Client: The target is an XRE family transcriptional regulator from Bacillota, possibly one domain of it: MYEKLRNIRNEKSITALEMANMLGLKTPAAYYKKETGTIKFSLEEAEKIAKFLGLPIEEIFFKTEVSETATTEG

The starting antibody Fv is: VH: EVQLVESGGGLVQPGGSLRLSCAASGFTFEDYWMSWVRQAPGKGLEWVANIFTYSGNTYYLDSLKGRFTISRDNAKNSLYLQMNSLRAEDTAVYYCARTIIGQPGYFDPWGQGTLVTVSS VL: DIQMTQSPSSLSASVGDRVTITCRASQGIKKRLAWYQQKPGKAPKLLLYAASKLQSGVPSRFSGSGSGTDFTLTISSLQPEDFATYYCQQSNGFSITFGQGTKVEIK

Computed backbone of the complex, before any changes:
């Protein structure tokens, strides 16, 4: 679960549909699977989210280390 | 400084076509959602279309779907609106608008606008 | 789609007056609301976003409140440069609606 990402998104009132559209995902459900950690974000997706939110990647992606394809810790 | 400059407006007959352009400068164009908003003379603001950053996904006012196409060329820092099958009710000033970072769907800045007049 | 209704359609006021404009959404939009100012012959200018957050460079006499369906723009002490038309706007990022506008005129 990317709790920091979810909290930031909810605080800004950004919908899962808006996130999905920005990332090129077909449905809000596809975005939720990534936000909950069921499916990993790619590094490219994480960079896009950081640019989109205007925040450093480490402030958004707080998690215990996992695979090299979905790491963000500040 | 951030600038948005629209062009391509003019007089066109009903059923005709026009292509509007918006030249962007002073920011990293590819990182921003872009929009077209129009205003008929003496009337309020009406959203026309969005194009999302990165994915390039597009959304339109329902009544314009199929007639208008929003597109972007990030290499040229340019936003476009292709308008086909124009009608008298499409007469308006058309504004190019940029979303703000971290707060999607709010527009700052807007361009100066370009006038489209659809008249026989 | 979400309809945005502003009230009043116009008002007359004097410099120094407190001005209040309301905006009502046809369904809940949380705080996804912006206020814009537009002067004749000019493009709109963003005043507030997220219902109450002041855009950079906008004077503090402008304030916003509300959540859900009912929103208010307040100008605490009207200045000569504030005579303009004001629009509210809701956004869900892929469907955007403006209110019909409120014209603030000099008395």
């Amino acid at each position: 679960m990317y709790e920091k990402l979810r909290n930031i998104r909810n605080e800004k009132s950004i919908t899962a549909l808006e996130m999905a559209n920005m990332l090129g995902l077909k449905t809000p459900a596809a975005y939720y699977k990534k936000e909950t950690g069921t499916i990993k974000f790619s590094l490219e997706e994480a960079e896009k989210i950081a640019k989109f939110l205007g925040l450093p990647i480490e402030e958004i992606f707080f998690k215990t280390e996992v695979s090299e394809t979905a790491t963000t810790e500040g | 400084e951030v600038q948005l400059v629209e062009s391509g407006g003019g007089l066109v007959q009903p059923g005709g076509s026009l292509r509007l352009s918006c030249a962007a400068s002073g920011f990293t164009f590819e990182d921003y959602w872009m929009s077209w908003v129009r205003q008929a003379p003496g009337k309020g603001l009406e959203w026309v279309a969005n194009i999302f950053t990165y994915s390039g996904n597009t959304y339109y006012l329902d009544s314009l779907k199929g007639r208008f196409t929003i597109s972007r060329d990030n290499a040229k820092n340019s936003l476009y609106l292709q308008m086909n099958s124009l009608r008298a009710e499409d007469t308006a000033v058309y504004y190019c608008a940029r979303t703000i970072i971290g707060q999607p769907g709010y527009f700052d800045p807007w361009g100066q606008g370009t006038l489209v007049t659809v008249s026989s | 789609d979400i309809q945005m209704t502003q009230s009043p359609s116009s008002l007359s006021a004097s410099v120094g007056d407190r001005v209040t404009i309301t905006c009502r959404a046809s369904q809940g939009i949380k705080k996804r609301l912006a206020w814009y100012q537009q002067k004749p012959g000019k493009a709109p200018k963003l005043l507030l976003y997220a219902a109450s957050k002041l855009q950079s460079g906008v004077p503090s006499r402008f304030s916003g409140s509300g959540s859900g369906t009912d929103f208010t723009l307040t100008i605490s002490s009207l200045q000569p440069e504030d005579f303009a038309t004001y629009y509210c706007q809701q956004s869900n990022g892929f469907s955007i609606t403006f209110g019909q506008g409120t014209k603030v005129e000099i008395k």

Consultant: Every structure and binding outcome here is a computer prediction, not a measurement.

Client: Numbering runs sequentially along each chain, with H: for heavy, L: for light and no prefix for the target. H:Tyr54 rests against Met22 and Lys48, H:Asn57 hydrogen-bonds to Asn21, and H:Pro104 sits on Ile14 and Phe52. Is H:Tyr54Leu/H:Asn57Glu/H:Pro104Ala an upgrade?

Consultant: No, a predicted downgrade from the start. The mutant cannot be placed reliably on the target, and no single edit can be blamed.

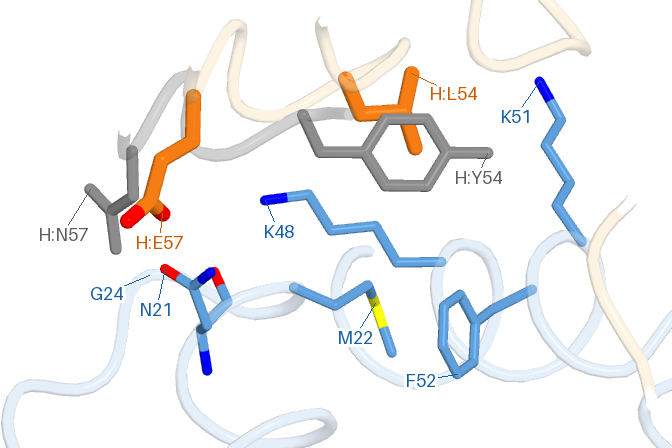
H:Tyr54Leu/H:Asn57Glu near Asn21, Met22 and Lys48, with old side chains gray, new ones orange and target residues blue. Each close-up shows one of several predicted models, with close polar atoms joined by dashes; the text counts only contacts that most of the models share.

Client: H:Trp33 lies against Glu18 and Phe52, while H:Ile101 grazes Lys51 through Gly54. Does binding survive H:Trp33Tyr/H:Tyr54Gly/H:Ile101Pro intact?

Consultant: No, predicted binding weakens, and the new contacts are uncertain. Glycine and proline may disturb the loops' shapes.

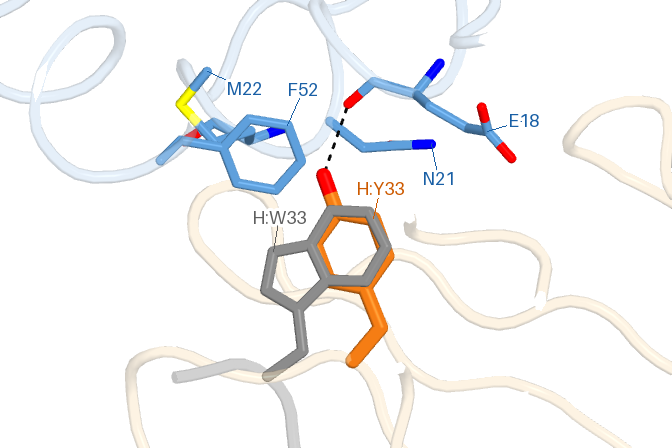
H:Trp33Tyr beside Glu18 and Phe52.

Client: H:Gly102 bonds backbone to backbone with Phe52, and the L:Gly93 backbone bonds to Glu18. Quick check on H:Gly102Leu/H:Pro104Arg/L:Gly93Leu: gain, loss, or wash?

Consultant: A predicted loss, with no dependable arrangement. Larger side chains may crowd these close approaches.

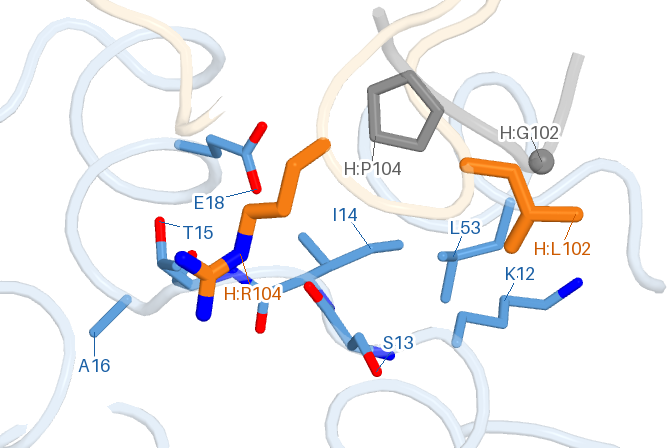
H:Gly102Leu/H:Pro104Arg overlaid on the earlier pose, near Ile14, Glu18 and Leu53.

Client: Judge H:Trp33Phe alone, changing the ring against Glu18 and Phe52: does binding drop?

Consultant: Yes, it is predicted to drop. The placement is uncertain, but a smaller ring might leave a gap.

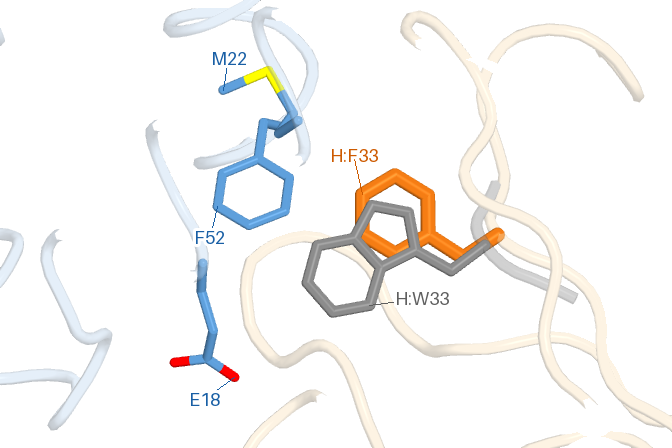
H:Trp33Phe beside Glu18, Met22 and Phe52.

Client: H:Phe52 leans on Asn21. Does H:Phe52Tyr improve or worsen binding?

Consultant: Neither; it looks neutral in the prediction, so the start remains the best design so far. The ring still meets Asn21. Glu18 gains contact with H:Pro104 but loses its bond to L:Gly93, perhaps an even trade.

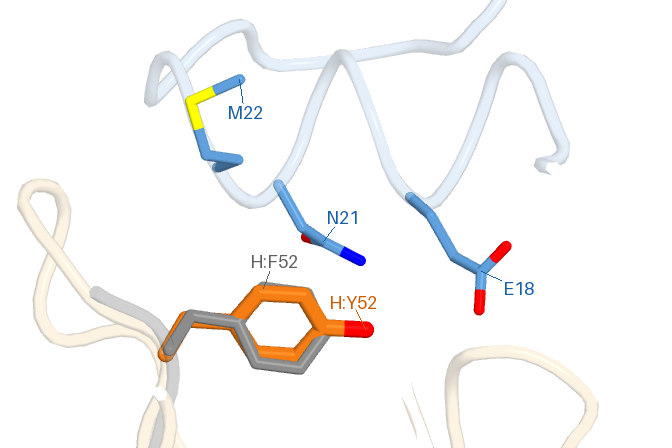
H:Phe52Tyr beside Glu18, Asn21 and Met22.

Client: H:Thr99 has no lasting target contact. Does changing it along with both rings, as H:Trp33Phe/H:Phe52Tyr/H:Thr99Asp, reduce the binder's hold?

Consultant: No, the predicted hold becomes far firmer, and all three edits carry forward. H:Phe33 meets Met22 and Phe52, and H:Tyr52 spans Glu18, Asn21 and Met22, though L:Gly93 loses its Glu18 bond. Neither ring edit helps alone, so they may fit around the hydrophobic methionine together. H:Asp99, also without lasting contact, could contribute indirectly.

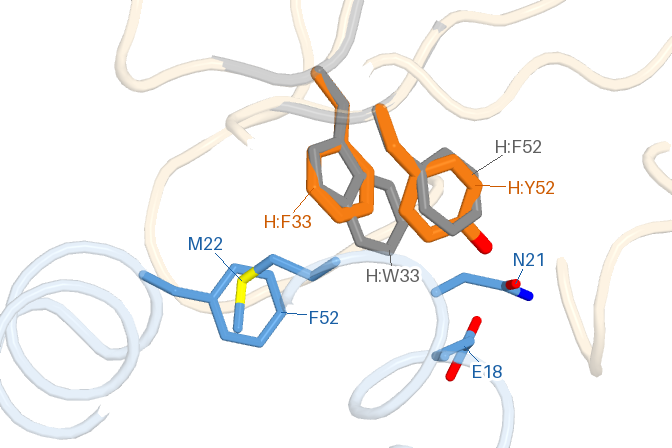
H:Trp33Phe/H:Phe52Tyr with Glu18, Asn21, Met22 and Phe52.

Client: H:Gln103 just brushes Lys12. Is H:Gln103Arg an upgrade?

Consultant: No, a large predicted downgrade, with no trustworthy placement. Arginine's positive charge may repel Lys12.

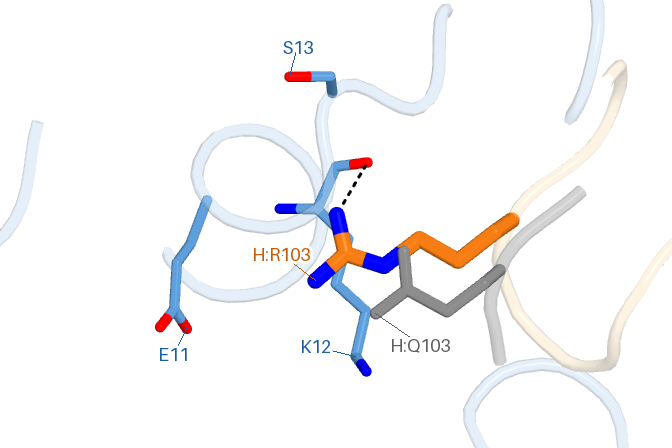
H:Gln103Arg near Glu11, Lys12 and Ser13.

Client: H:Ile101 skims Lys51, Phe52 and Gly54. Does binding survive H:Ile101Lys intact?

Consultant: Yes, and predicted binding improves greatly, making this the best design so far. The lysine hydrogen-bonds to the Lys51 backbone, plausibly because carbonyls near a helix end welcome a positive donor. H:Gln103 also settles against Lys12, while H:Asn57 loses its bond to the Asn21 side chain.

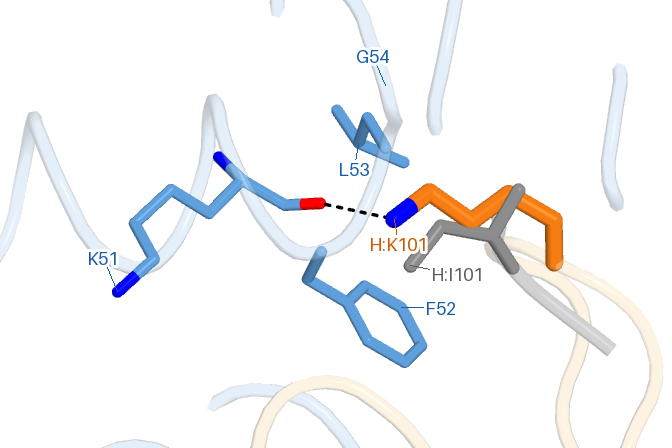
H:Ile101Lys beside Lys51 through Gly54.

Client: H:Tyr54 now bonds to the Phe52 backbone besides touching Met22 and Lys48. L:Arg32 lies against Ser13, bonds to its backbone and forms a salt bridge with Glu18. H:Tyr54Gln/H:Lys101Leu/L:Arg32Ser: gain, loss, or wash?

Consultant: A heavy predicted loss, leaving the arrangement unclear. Leucine cannot make lysine's hydrogen bond, nor serine the salt bridge, so several anchors probably go together.

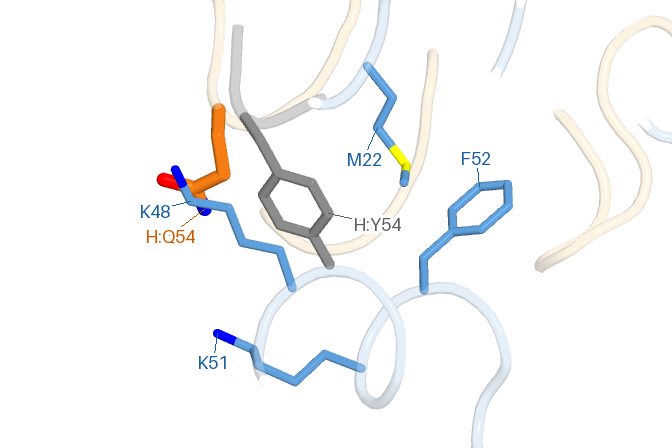
H:Tyr54Gln overlaid on the earlier pose, near Met22, Lys48 and Phe52.

Client: H:Asp31 rests against Lys51. Judge H:Asp31Gly: does binding drop?

Consultant: Yes, computed binding drops. Glycine only grazes Phe52, and the likely cost is losing an acidic side chain beside the positive Lys51.

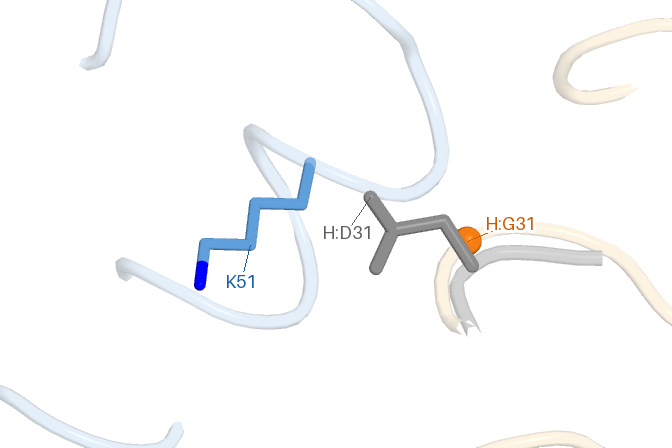
H:Asp31Gly beside Lys51.

Client: H:Ser55 bonds to the Asn21 and Met22 backbones and, like H:Tyr54, touches Met22. H:Gln103 meets Lys12. Does H:Tyr54Phe/H:Ser55Ile/H:Gln103Asp improve or worsen binding?

Consultant: It worsens predicted binding sharply, despite a salt bridge from H:Asp103 to Lys12 and added light-chain contacts. H:Phe54 now meets Glu47, Lys48 and Lys51, H:Ile55 meets Lys48, and H:Tyr52 leaves Glu18 and Asn21. Removing both hydroxyls may let the loop slip.

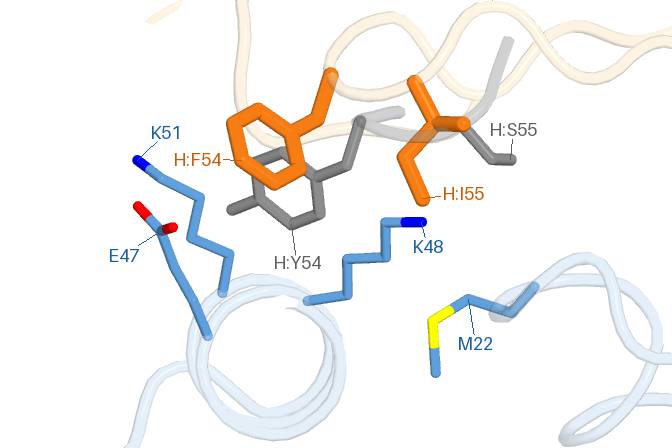
H:Tyr54Phe/H:Ser55Ile near Met22, Glu47 and Lys48, with the old binder overlaid on the new pose.

Client: H:Ser55 and H:Gly102 both bond to target backbone, and H:Gln103 touches Lys12. Does H:Ser55His/H:Gly102Tyr/H:Gln103Tyr reduce the hold?

Consultant: Yes, the modelled hold is reduced. H:His55 touches Gly24, H:Tyr102 reaches Leu53 and Gly54, and H:Tyr103 stays on Lys12. These contacts apparently cannot replace the lost backbone bonds and Met22 packing.

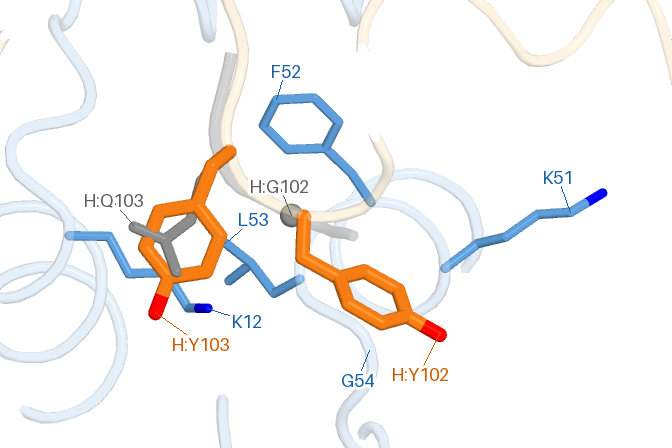
H:Gly102Tyr/H:Gln103Tyr near Lys12, Leu53 and Gly54.

Client: H:Thr53 touches Met22, H:Asn57 bonds to the Asn21 backbone, and H:Asp99 has no consistent target partner. Is H:Thr53Pro/H:Asn57Gly/H:Asp99Lys an upgrade?

Consultant: No, a steep predicted downgrade. Proline keeps the Met22 contact, but H:Phe33 loses it, and neither H:Gly57 nor H:Lys99 steadily engages the target. The missing bond or an indirect effect of the charge reversal could matter.

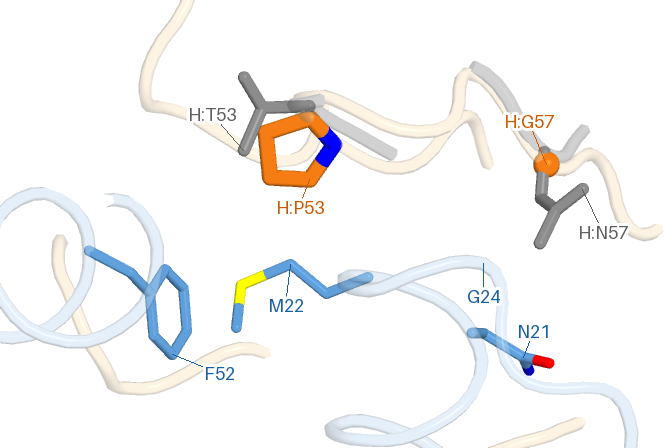
H:Thr53Pro/H:Asn57Gly near Asn21 and Met22.

Client: L:Arg32 holds Ser13 and Glu18. Does binding survive L:Arg32Phe intact?

Consultant: No, it is expected to weaken severely, and no reliable arrangement emerges. Phenylalanine offers neither charge nor a side-chain hydrogen bond, suggesting this spot needs arginine's polar chemistry.

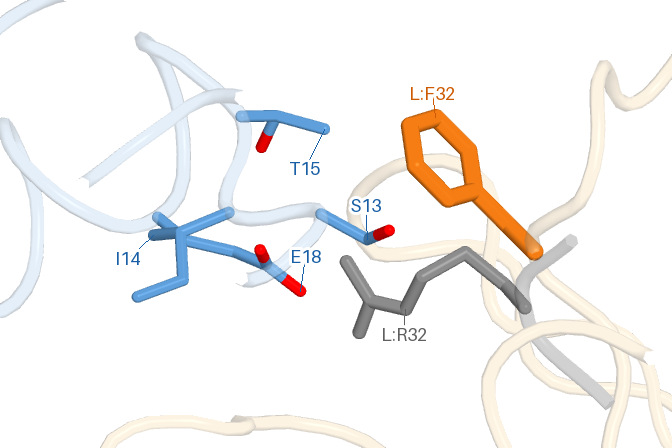
L:Arg32Phe beside Ser13 and Glu18.

Client: H:Tyr52 and H:Tyr54 both touch Met22, and H:Lys101 bonds to Lys51. H:Tyr52Phe/H:Tyr54Gly/H:Lys101Pro: gain, loss, or wash?

Consultant: A large predicted loss. H:Phe52 keeps Glu18 and Asn21 but not Met22, glycine and proline make only glancing contact, and H:Ser55 trades its Met22 bond for more contact with Asn21. Poorer Met22 coverage and the missing Lys51 bond are plausible causes.

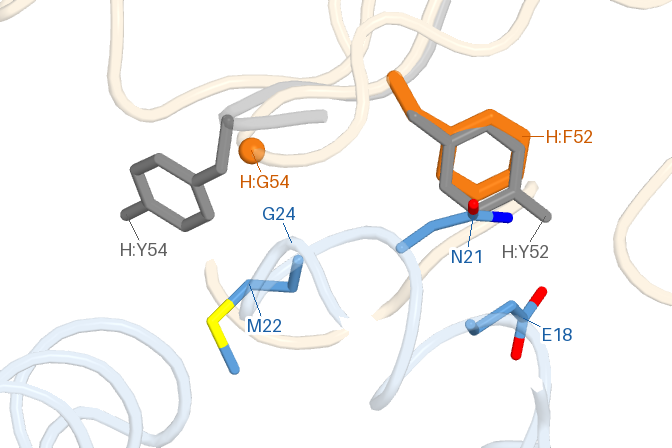
H:Tyr52Phe/H:Tyr54Gly near Glu18, Asn21 and Met22, with the old binder overlaid on the new pose.

Client: H:Gln103 meets Lys12, H:Pro104 nestles among Ile14, Glu18 and Phe52, and L:Gly93 now lacks a stable contact. Judge H:Gln103Glu/H:Pro104Lys/L:Gly93Trp: does binding drop?

Consultant: Yes, predicted binding drops a long way. Glutamate forms a salt bridge with Lys12 and tryptophan covers Leu17 and Glu18, but H:Lys104 merely brushes Glu18. Losing proline's hydrophobic fit may outweigh those additions.

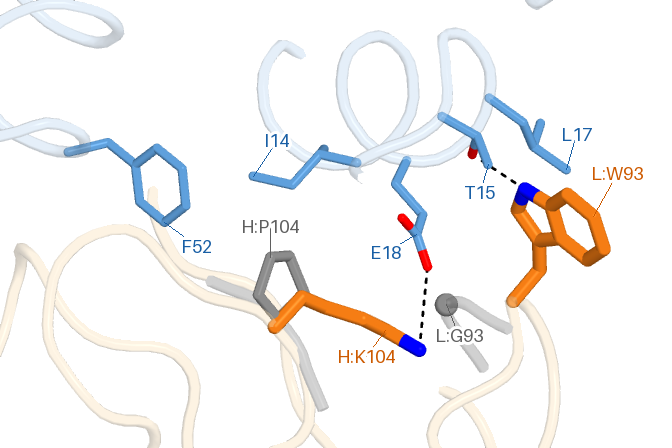
H:Pro104Lys/L:Gly93Trp near Ile14, Leu17, Glu18 and Phe52.

Client: H:Gly102 has its backbone bond to Phe52. Can you tell me whether H:Gly102Tyr alone improves or worsens binding?

Consultant: It greatly worsens modelled binding. Tyrosine lies along Phe52, Leu53 and Gly54, but the backbone bond disappears, as do the H:Asp31 contact and H:Lys101 bond with Lys51. Its bulk probably pushes the loop away.

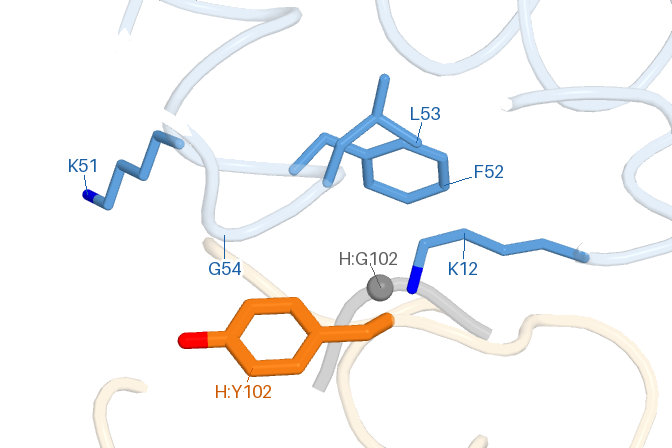
H:Gly102Tyr near Lys51 through Gly54.

Client: Which design comes out best overall?

Consultant: The one carrying H:Trp33Phe/H:Phe52Tyr/H:Thr99Asp/H:Ile101Lys, which has a confidently modelled interface and far better predicted binding than the start: VH: EVQLVESGGGLVQPGGSLRLSCAASGFTFEDYFMSWVRQAPGKGLEWVANIYTYSGNTYYLDSLKGRFTISRDNAKNSLYLQMNSLRAEDTAVYYCARDIKGQPGYFDPWGQGTLVTVSS VL: DIQMTQSPSSLSASVGDRVTITCRASQGIKKRLAWYQQKPGKAPKLLLYAASKLQSGVPSRFSGSGSGTDFTLTISSLQPEDFATYYCQQSNGFSITFGQGTKVEIK

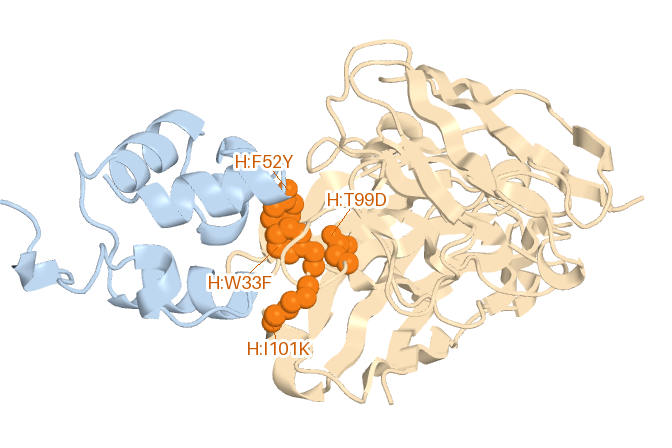
The whole final complex, target pale blue and binder pale orange, with side chains that differ from the start as orange spheres.

Client: What does this target want from a binder?

Consultant: The predictions favor aromatic rings around Met22: H:Phe33, H:Tyr52 and H:Tyr54. The first two are supported only as a set with H:Asp99.

They also favor hydrogen bonds to the target's backbone, from small polar H:Ser55 and H:Asn57 around Asn21, long positive H:Lys101 at Lys51, and H:Tyr54 and tiny H:Gly102 at Phe52. Complementary charges appear useful, with L:Arg32 at Glu18 and H:Asp31 beside Lys51. Compact H:Pro104 fits against Ile14 and Phe52, though it is never changed alone. H:Tyr59 on Asn21 and L:Phe94 on Leu17 also belong to the interface but are untested.

The predictions argue against bulk at H:Gly102, arginine beside Lys12, and removing the charge of L:Arg32 or H:Asp31. Mutants that add a salt bridge or extra packing while giving up the target-backbone bonds or the proline's fit are predicted to bind worse.